The target was a DUF4258 domain-containing protein from Archaea.

Target sequence: MLIDKIKEQILLNNYIITFHAHRRMDERGISTEDLVNLILDGSIIEDYPDSRPCPSALIAGRAGWRYCHAVVALCENHLRIITVYWPEDGEWKDNMTRRMN

Starting minibinder: NKNRILSAKARRRLLEEAADAFIDFADYLRENPGVVSEEEARARIQQGYEDFLMLWSILGDEDFLEIPERVEAAYNQ

Structure prediction before any mutation:
């Protein structure tokens, strides 16, 4: 439901990547372009409408050839990229973590 | 919580990574007072703490309370 608003913020270049997310991206070789593509072609796989201070979502999409997750918060004036990570076997339910493969 | 996509193990790991990143960042800025102004350092540390709290609101669980307690202690240094 919120995915179109999230993609809109990406297209408007109206997002902030947090320090933690930057560290994870650097460590994992995920470029800003990879992050943008992951979100623009991604799907919300879990919603957190009651998260504070902004509603948030778990996005699944591809960063290059790999299936990737991003946690984002859709704040009133911008999108925040809270963290980015490679899903690992055994950490999530099979059908949800592998639907993009 | 029991229908969450991310297991409790995964959520704890992601929160620990975020907590460790915040603590290292705050320690670095405090130990290196010439890198940015004191005012800028305080603002960046505050923003980092708020970003951790946002992740905590998403992934948190009463079984992980030691994680935000560590982060809060580091923030209040």
């Amino acid at each position: 439901m919120l995915i179109d608003k999230i993609k809109e913020q990406i297209l408007l270049n109206n997002y902030i990547i947090t320090f933690h997310a930057h560290r994870r991206m650097d460590e994992r070789g995920i470029s800003t372009e990879d992050l943008v593509n992951l979100i623009l072609d991604g799907s919300i796989i879990e919603d957190y409408p009651d998260s504070r201070p902004c509603p948030s979502a778990l996005i699944a999409g591809r960063a290059g050839w790999r299936y990737c997750h991003a946690v984002v918060a859709l704040c009133e004036n911008h999108l925040r990229i809270i963290t980015v990570y490679w899903p690992e076997d055994g950490e999530w339910k099979d059908n949800m973590t592998r639907r993009m493969n | 919580n029991k229908n969450r996509i991310l297991s409790a193990k995964a959520r704890r790991r992601l929160l620990e990574e975020a907590a460790d990143a915040f603590i290292d960042f705050a320690d670095y800025l405090r130990e290196n007072p010439g890198v940015v102004s004191e005012e800028e350092a305080r603002a960046r540390i505050q923003q980092g703490y708020e970003d951790f709290l946002m992740l905590w609101s998403i992934l948190g669980d009463e079984d992980f309370l030691e994680i935000p307690e560590r982060v809060e202690a580091a923030y209040n240094q």

Structures and outcomes alike came from computational prediction, not from measurement in an assay.

The first step made the substitution R4→S in the binder's N-terminal loop, where the arginine had only grazed target E46, Y48 and K93. When it was modeled, the complex was greatly stabilized, and the variant became the template, the best design so far and the base for further substitutions. S4 formed a hydrogen bond to target E46. A short hydroxyl side chain probably met this carboxylate more easily than a long, flexible arginine, which had also placed positive charge near target K93.

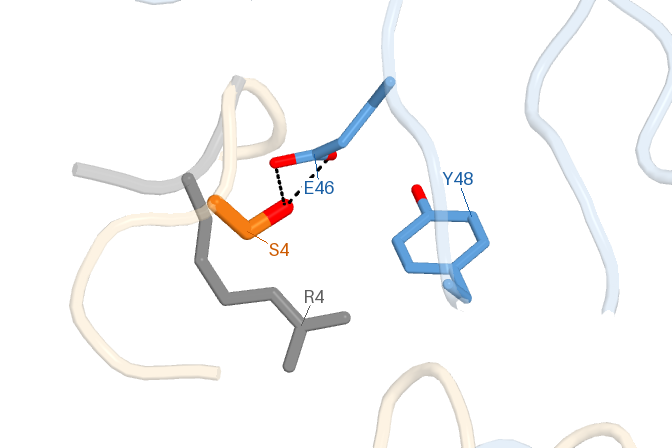
R4→S beside target E46 and Y48, with the old side chain in gray, the new one in orange and target residues in blue. The close-ups each come from a single predicted structure, whose polar contacts are dashed; the discussion ignores those that don't recur across predictions.

Next came A21→D in the binder's first helix, where the alanine had rested against target H20. The variant was predicted to bind far more avidly than the template, and replaced it. D21 hydrogen-bonded to target H20, lay against R23 and formed salt bridges with R23 and R24. Its carboxylate likely complemented this basic patch as a methyl group could not.

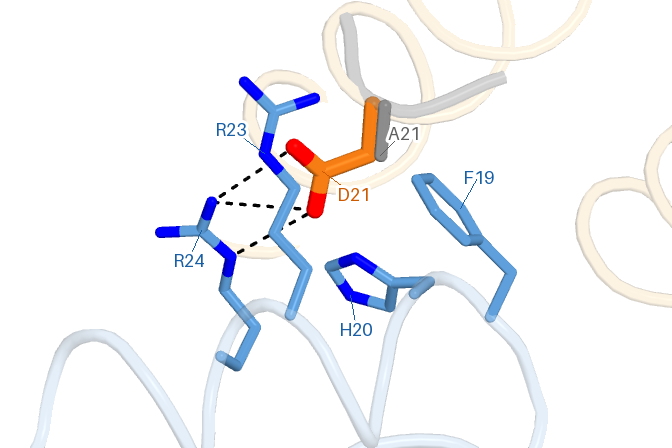
A21→D with target F19, H20, R23 and R24.

D21→Q then exchanged that aspartate, the partner of target H20, R23 and R24, for a longer, neutral amide. The predicted result was a large loss of binding, so D21 stayed. Glutamine kept the hydrogen bond to target H20 and the contact with R23, but lost the salt bridges, and binder R13 lost its own to target E91. A new bridge from binder E17 to target R24 did not compensate, suggesting that negative charge mattered at position 21 itself.

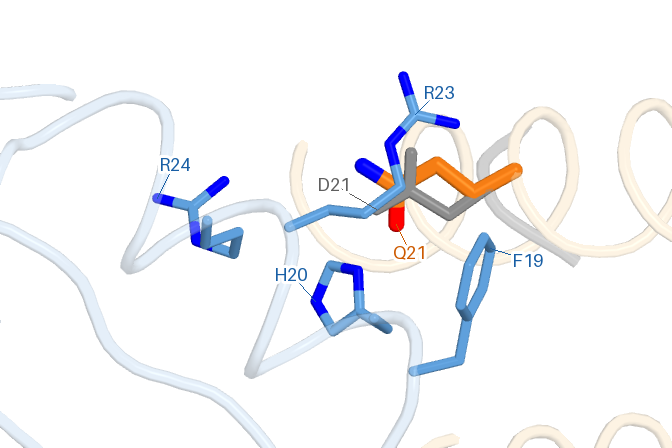
D21→Q with target F19, H20, R23 and R24.

E17→N altered a first-helix glutamate that lay against target R24 and formed a salt bridge with R28. In the model, the stability of the complex was essentially unaffected, and the template was kept. N17 gave up the bridge, but contacted target H20 and hydrogen-bonded to R24, perhaps an even trade.

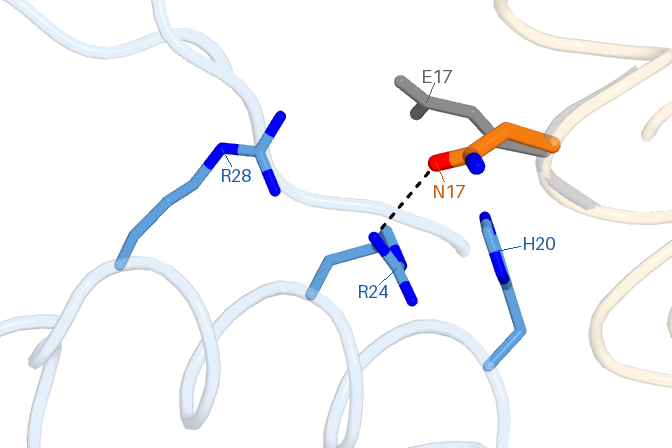
E17→N near target H20, R24 and R28.

The next step combined I5→S, E17→D, A18→N and Q47→W. In the binder's loop, I5 had nestled against target I45, E46 and W92, with backbone hydrogen bonds to E46 and K93. Binder E17 had met target R24 and R28, A18 had touched target H20, and Q47, in the second helix, had skimmed target R80. The variant was expected to bind far less avidly than the template and was dropped. The binder shifted, leaving S5 and D17 with only faint contacts, although N18 still met target H20 and W47 reached target C54, C75, H78 and R80. Losing the hydrophobic anchor at I5 was a plausible cause, but no substitution was tested alone.

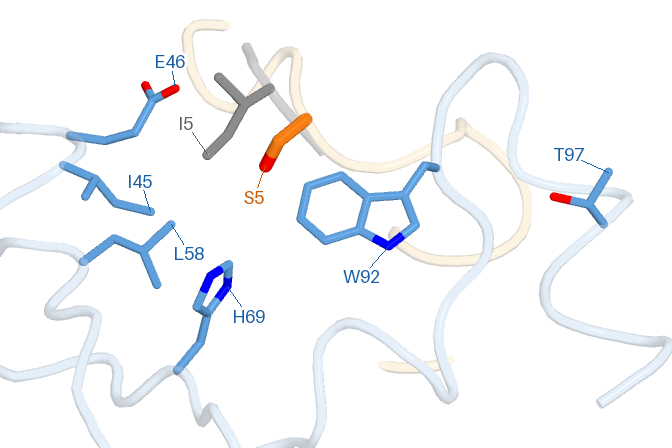
I5→S among target I45, E46, L58, H69 and W92.

M54→Q changed a second-helix methionine seated against target P53 and I82. No real change in binding was predicted, and M54 was retained. Glutamine held both contacts and added target R52, so a polar side chain of similar length apparently covered this surface adequately.

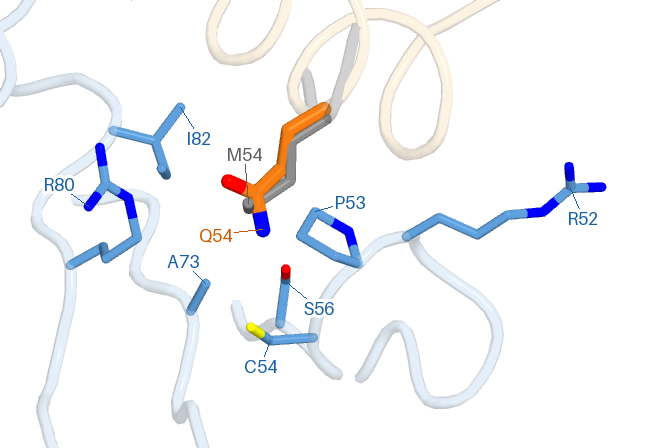
M54→Q beside target R52, P53 and I82.

D51→T removed a second-helix carboxylate that touched target T18 and paired with R80. When it was modeled, the complex was about as stable as before, and the template stood. T51 kept the contact with target T18 without the salt bridge, while binder S4, S57 and I58 also lost contacts. The bridge therefore seemed dispensable.

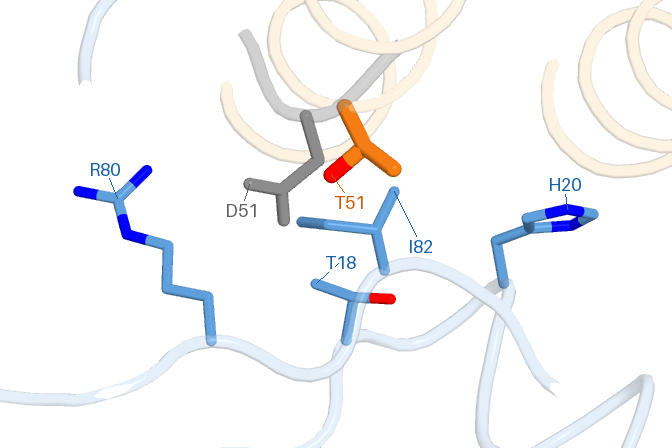
D51→T with target T18, H20, R80 and I82.

A18→S, F25→M, E31→R and M54→F were made together. In the binder's first helix, A18 had touched target H20, F25 had leaned on target F19, and E31 had no lasting partner; in the second, M54 had met target P53 and I82. The variant was predicted to bind about as well as the template and was not adopted. S18 and M25 kept the same partners, R31 found none, and F54 spread across target R52, P53, C54, A73, R80 and I82. The ring's wider footprint either added little or was offset by the other substitutions.

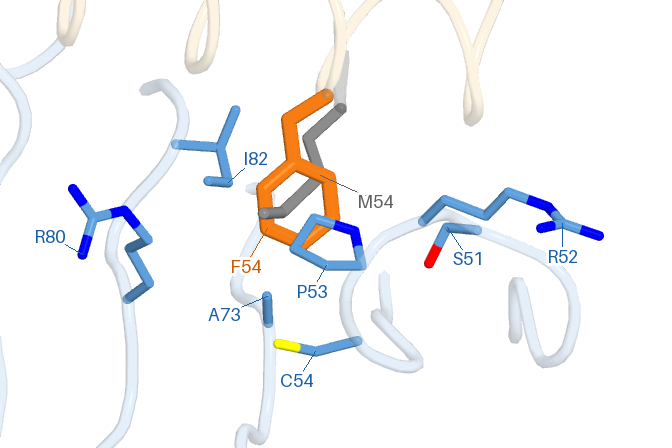
M54→F among target R52, P53, C54, A73, R80 and I82.

E17→Q neutralized the binder glutamate next to target R24 and R28 while preserving its length. The expected result was no appreciable change in binding, and the template stayed. Q17 only brushed target H20 and R24, which suggested that the salt bridge to R28 had contributed little.

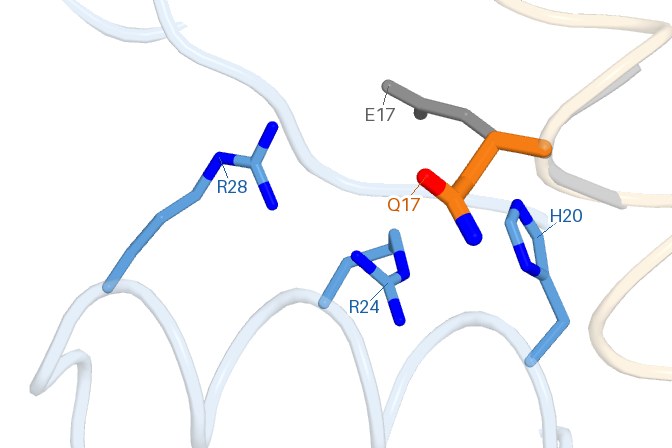
E17→Q near target H20, R24 and R28.

Another step joined L14→M and D21→Y in the first helix with Q47→M and D51→A in the second. Binder L14 had rested on target Y85, and D21 had engaged target H20, R23 and R24. Binder Q47 had grazed target R80, and D51 had met target T18 and R80. When this set was modeled, the complex was greatly destabilized, and the variant was discarded. The binder could not be placed reliably, so no new contacts could be read. A bulky tyrosine in place of D21 was a reasonable suspect, given the glutamine result there, but its effect was not isolated.

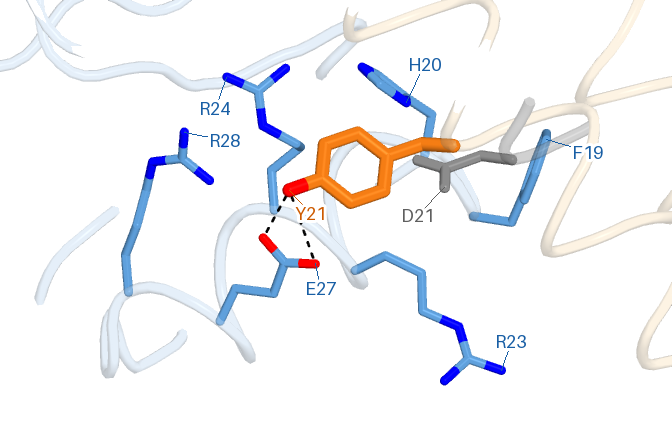
D21→Y with target F19, H20, R23 and R24.

I58→M replaced a second-helix isoleucine lodged against target Y48, S51 and S56. The variant was expected to bind about as well as the template, which kept I58. Methionine contacted target Y48, S56 and V71, so either hydrophobic side chain seemed to fit the site.

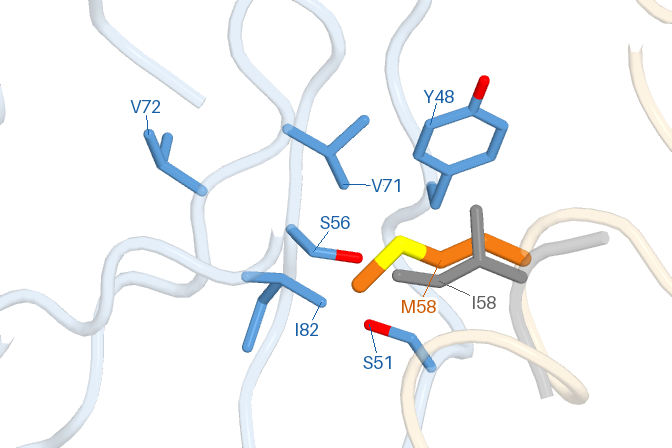
I58→M beside target Y48, S51, S56 and V71.

A10→T, E17→Q and F25→R in the first helix were then combined with L55→M in the second. Binder A10 had touched target E91, E17 had engaged target R24 and R28, F25 had lain on target F19, and L55 had met target I82. The predicted result was an improvement in binding, and this variant became the template. T10 added a hydrogen bond to target E91, and M55 reached target T83 as well as I82. R25 stayed against target F19, while Q17 made only glancing contacts. Binder S57 and I58 also picked up target R52 and V71, respectively. The new hydrogen bond and a snugger second helix may both have helped, but the credit could not be assigned; only E17→Q had been tried alone, with little effect.

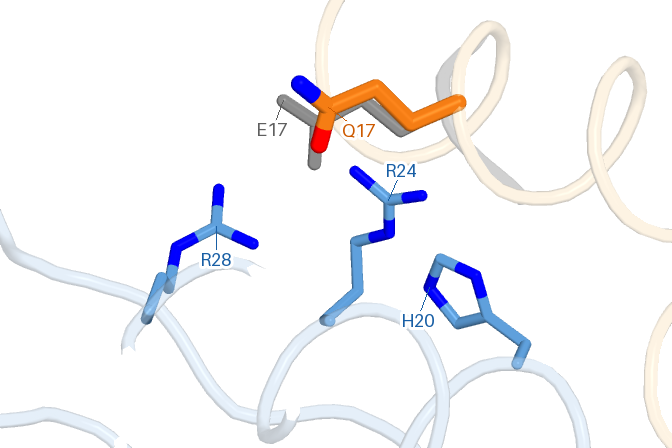
E17→Q, one of this step's substitutions, with target H20, R24 and R28.

N3→R lengthened a binder loop residue that had been in marginal contact with target E46 and K93. The modeled complex was about equally stable, so N3 remained. R3 merely skimmed target E46, and the position probably lay too far toward the edge of the interface to matter.

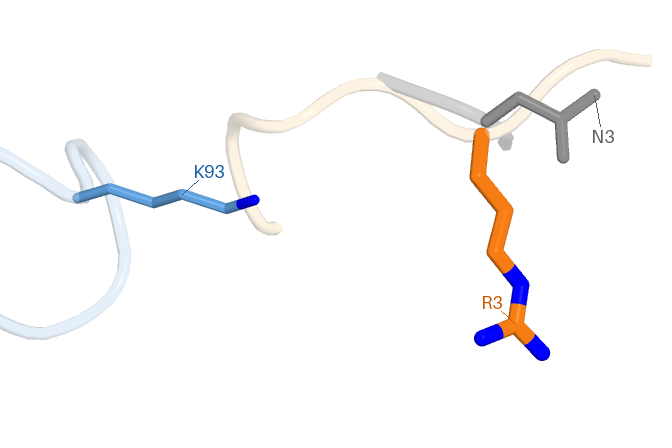
N3→R near target K93.

L6→A shortened the binder loop leucine that sat against target L58. The variant was predicted to bind less avidly than the template and was set aside. A6 only brushed target E91 and R98. Despite some new contacts elsewhere, binder S4 lost its hydrogen bond to target E46, and binder D24 lost its salt bridge to target R23. The leucine's nonpolar bulk likely helped to seat the loop on the target's strands.

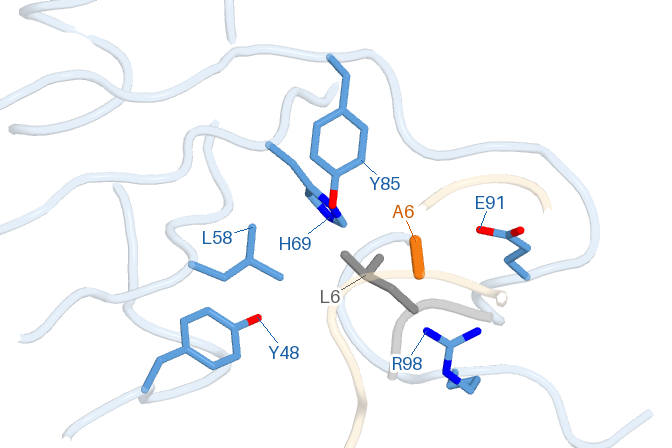
L6→A among target L58, Y85, E91 and R98.

D24→E extended the first-helix aspartate that paired with target R23. Binding was computed to be essentially unchanged, and D24 was kept. Glutamate made the same salt bridge, presumably because the flexible arginine could accommodate either length.

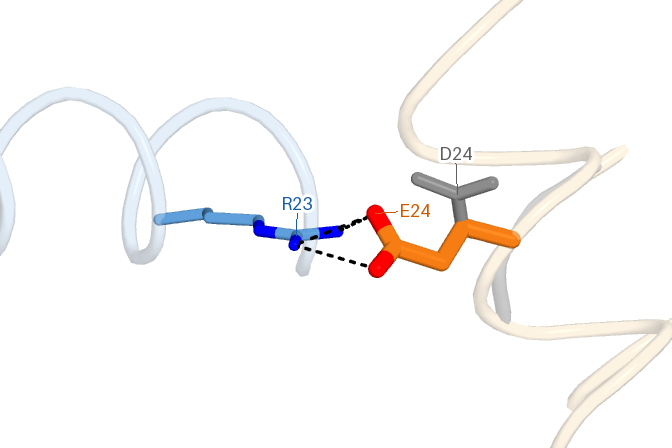
D24→E beside target R23.

M54→H put an imidazole where the binder's methionine had met target P53 and I82. When it was modeled, the stability of the complex hardly changed, and the template was retained. H54 kept those contacts, added target R52 and C54, and hydrogen-bonded to target S56 and the C54 backbone, while binder S57 lost its packing against target R52. The cost of stripping water from polar groups may have canceled the benefit of the new bonds.

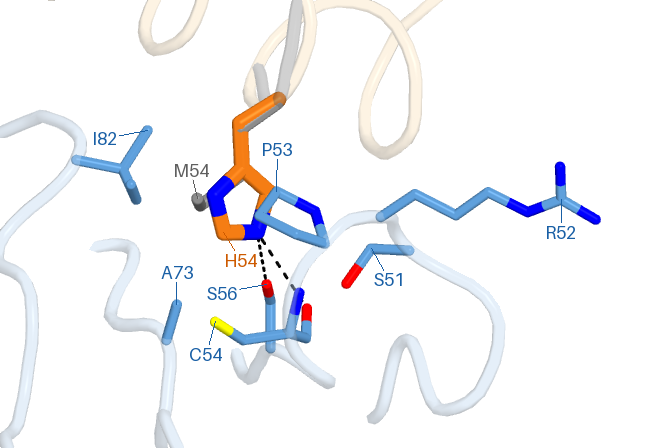
M54→H with target R52, P53, C54, S56 and I82.

The best design overall carried R4→S, A10→T, E17→Q, A21→D, F25→R and L55→M. It was predicted to bind far better than the starting design, with a confidently modeled interface.

Final sequence: NKNSILSAKTRRRLLEQAADDFIDRADYLRENPGVVSEEEARARIQQGYEDFLMMWSILGDEDFLEIPERVEAAYNQ

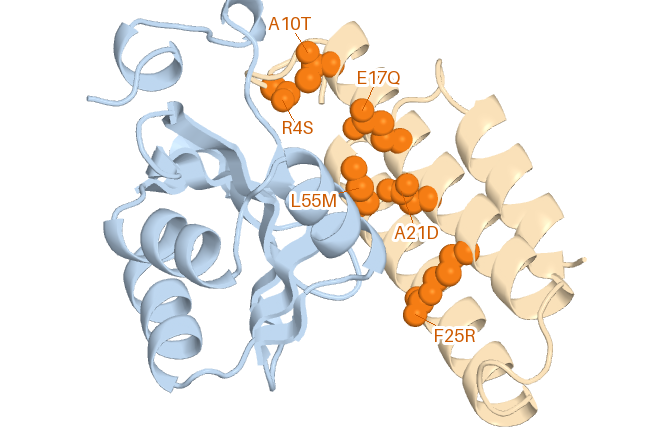
The whole final complex, with the target in pale blue, the binder in pale orange and side chains that differ from the start as orange spheres.

Above all, the predictions favored a small hydrogen-bonding serine at binder position 4, facing target E46, and an aspartate at position 21, facing target H20, R23 and R24. In the loop, they favored keeping hydrophobic I5 and L6 against the target strands around I45 and L58, although only L6 was tested alone. Along the first helix, the best design set T10 and R13 against target E91, L14 against target Y85, and an acid at position 24, where either length served, against target R23. Along the second, it placed nonpolar M55 on target I82 and T83, and I58 on target Y48 and V71. Binder T10, R25 and M55 were supported only as part of a group.

Binder positions 3, 17, 51, 54 and 58 tolerated the single substitutions tried, and extra contacts at 54 brought no predicted gain. The predictions argued against removing the negative charge at 21 or trimming L6 and, less certainly, against putting a small polar residue in place of I5.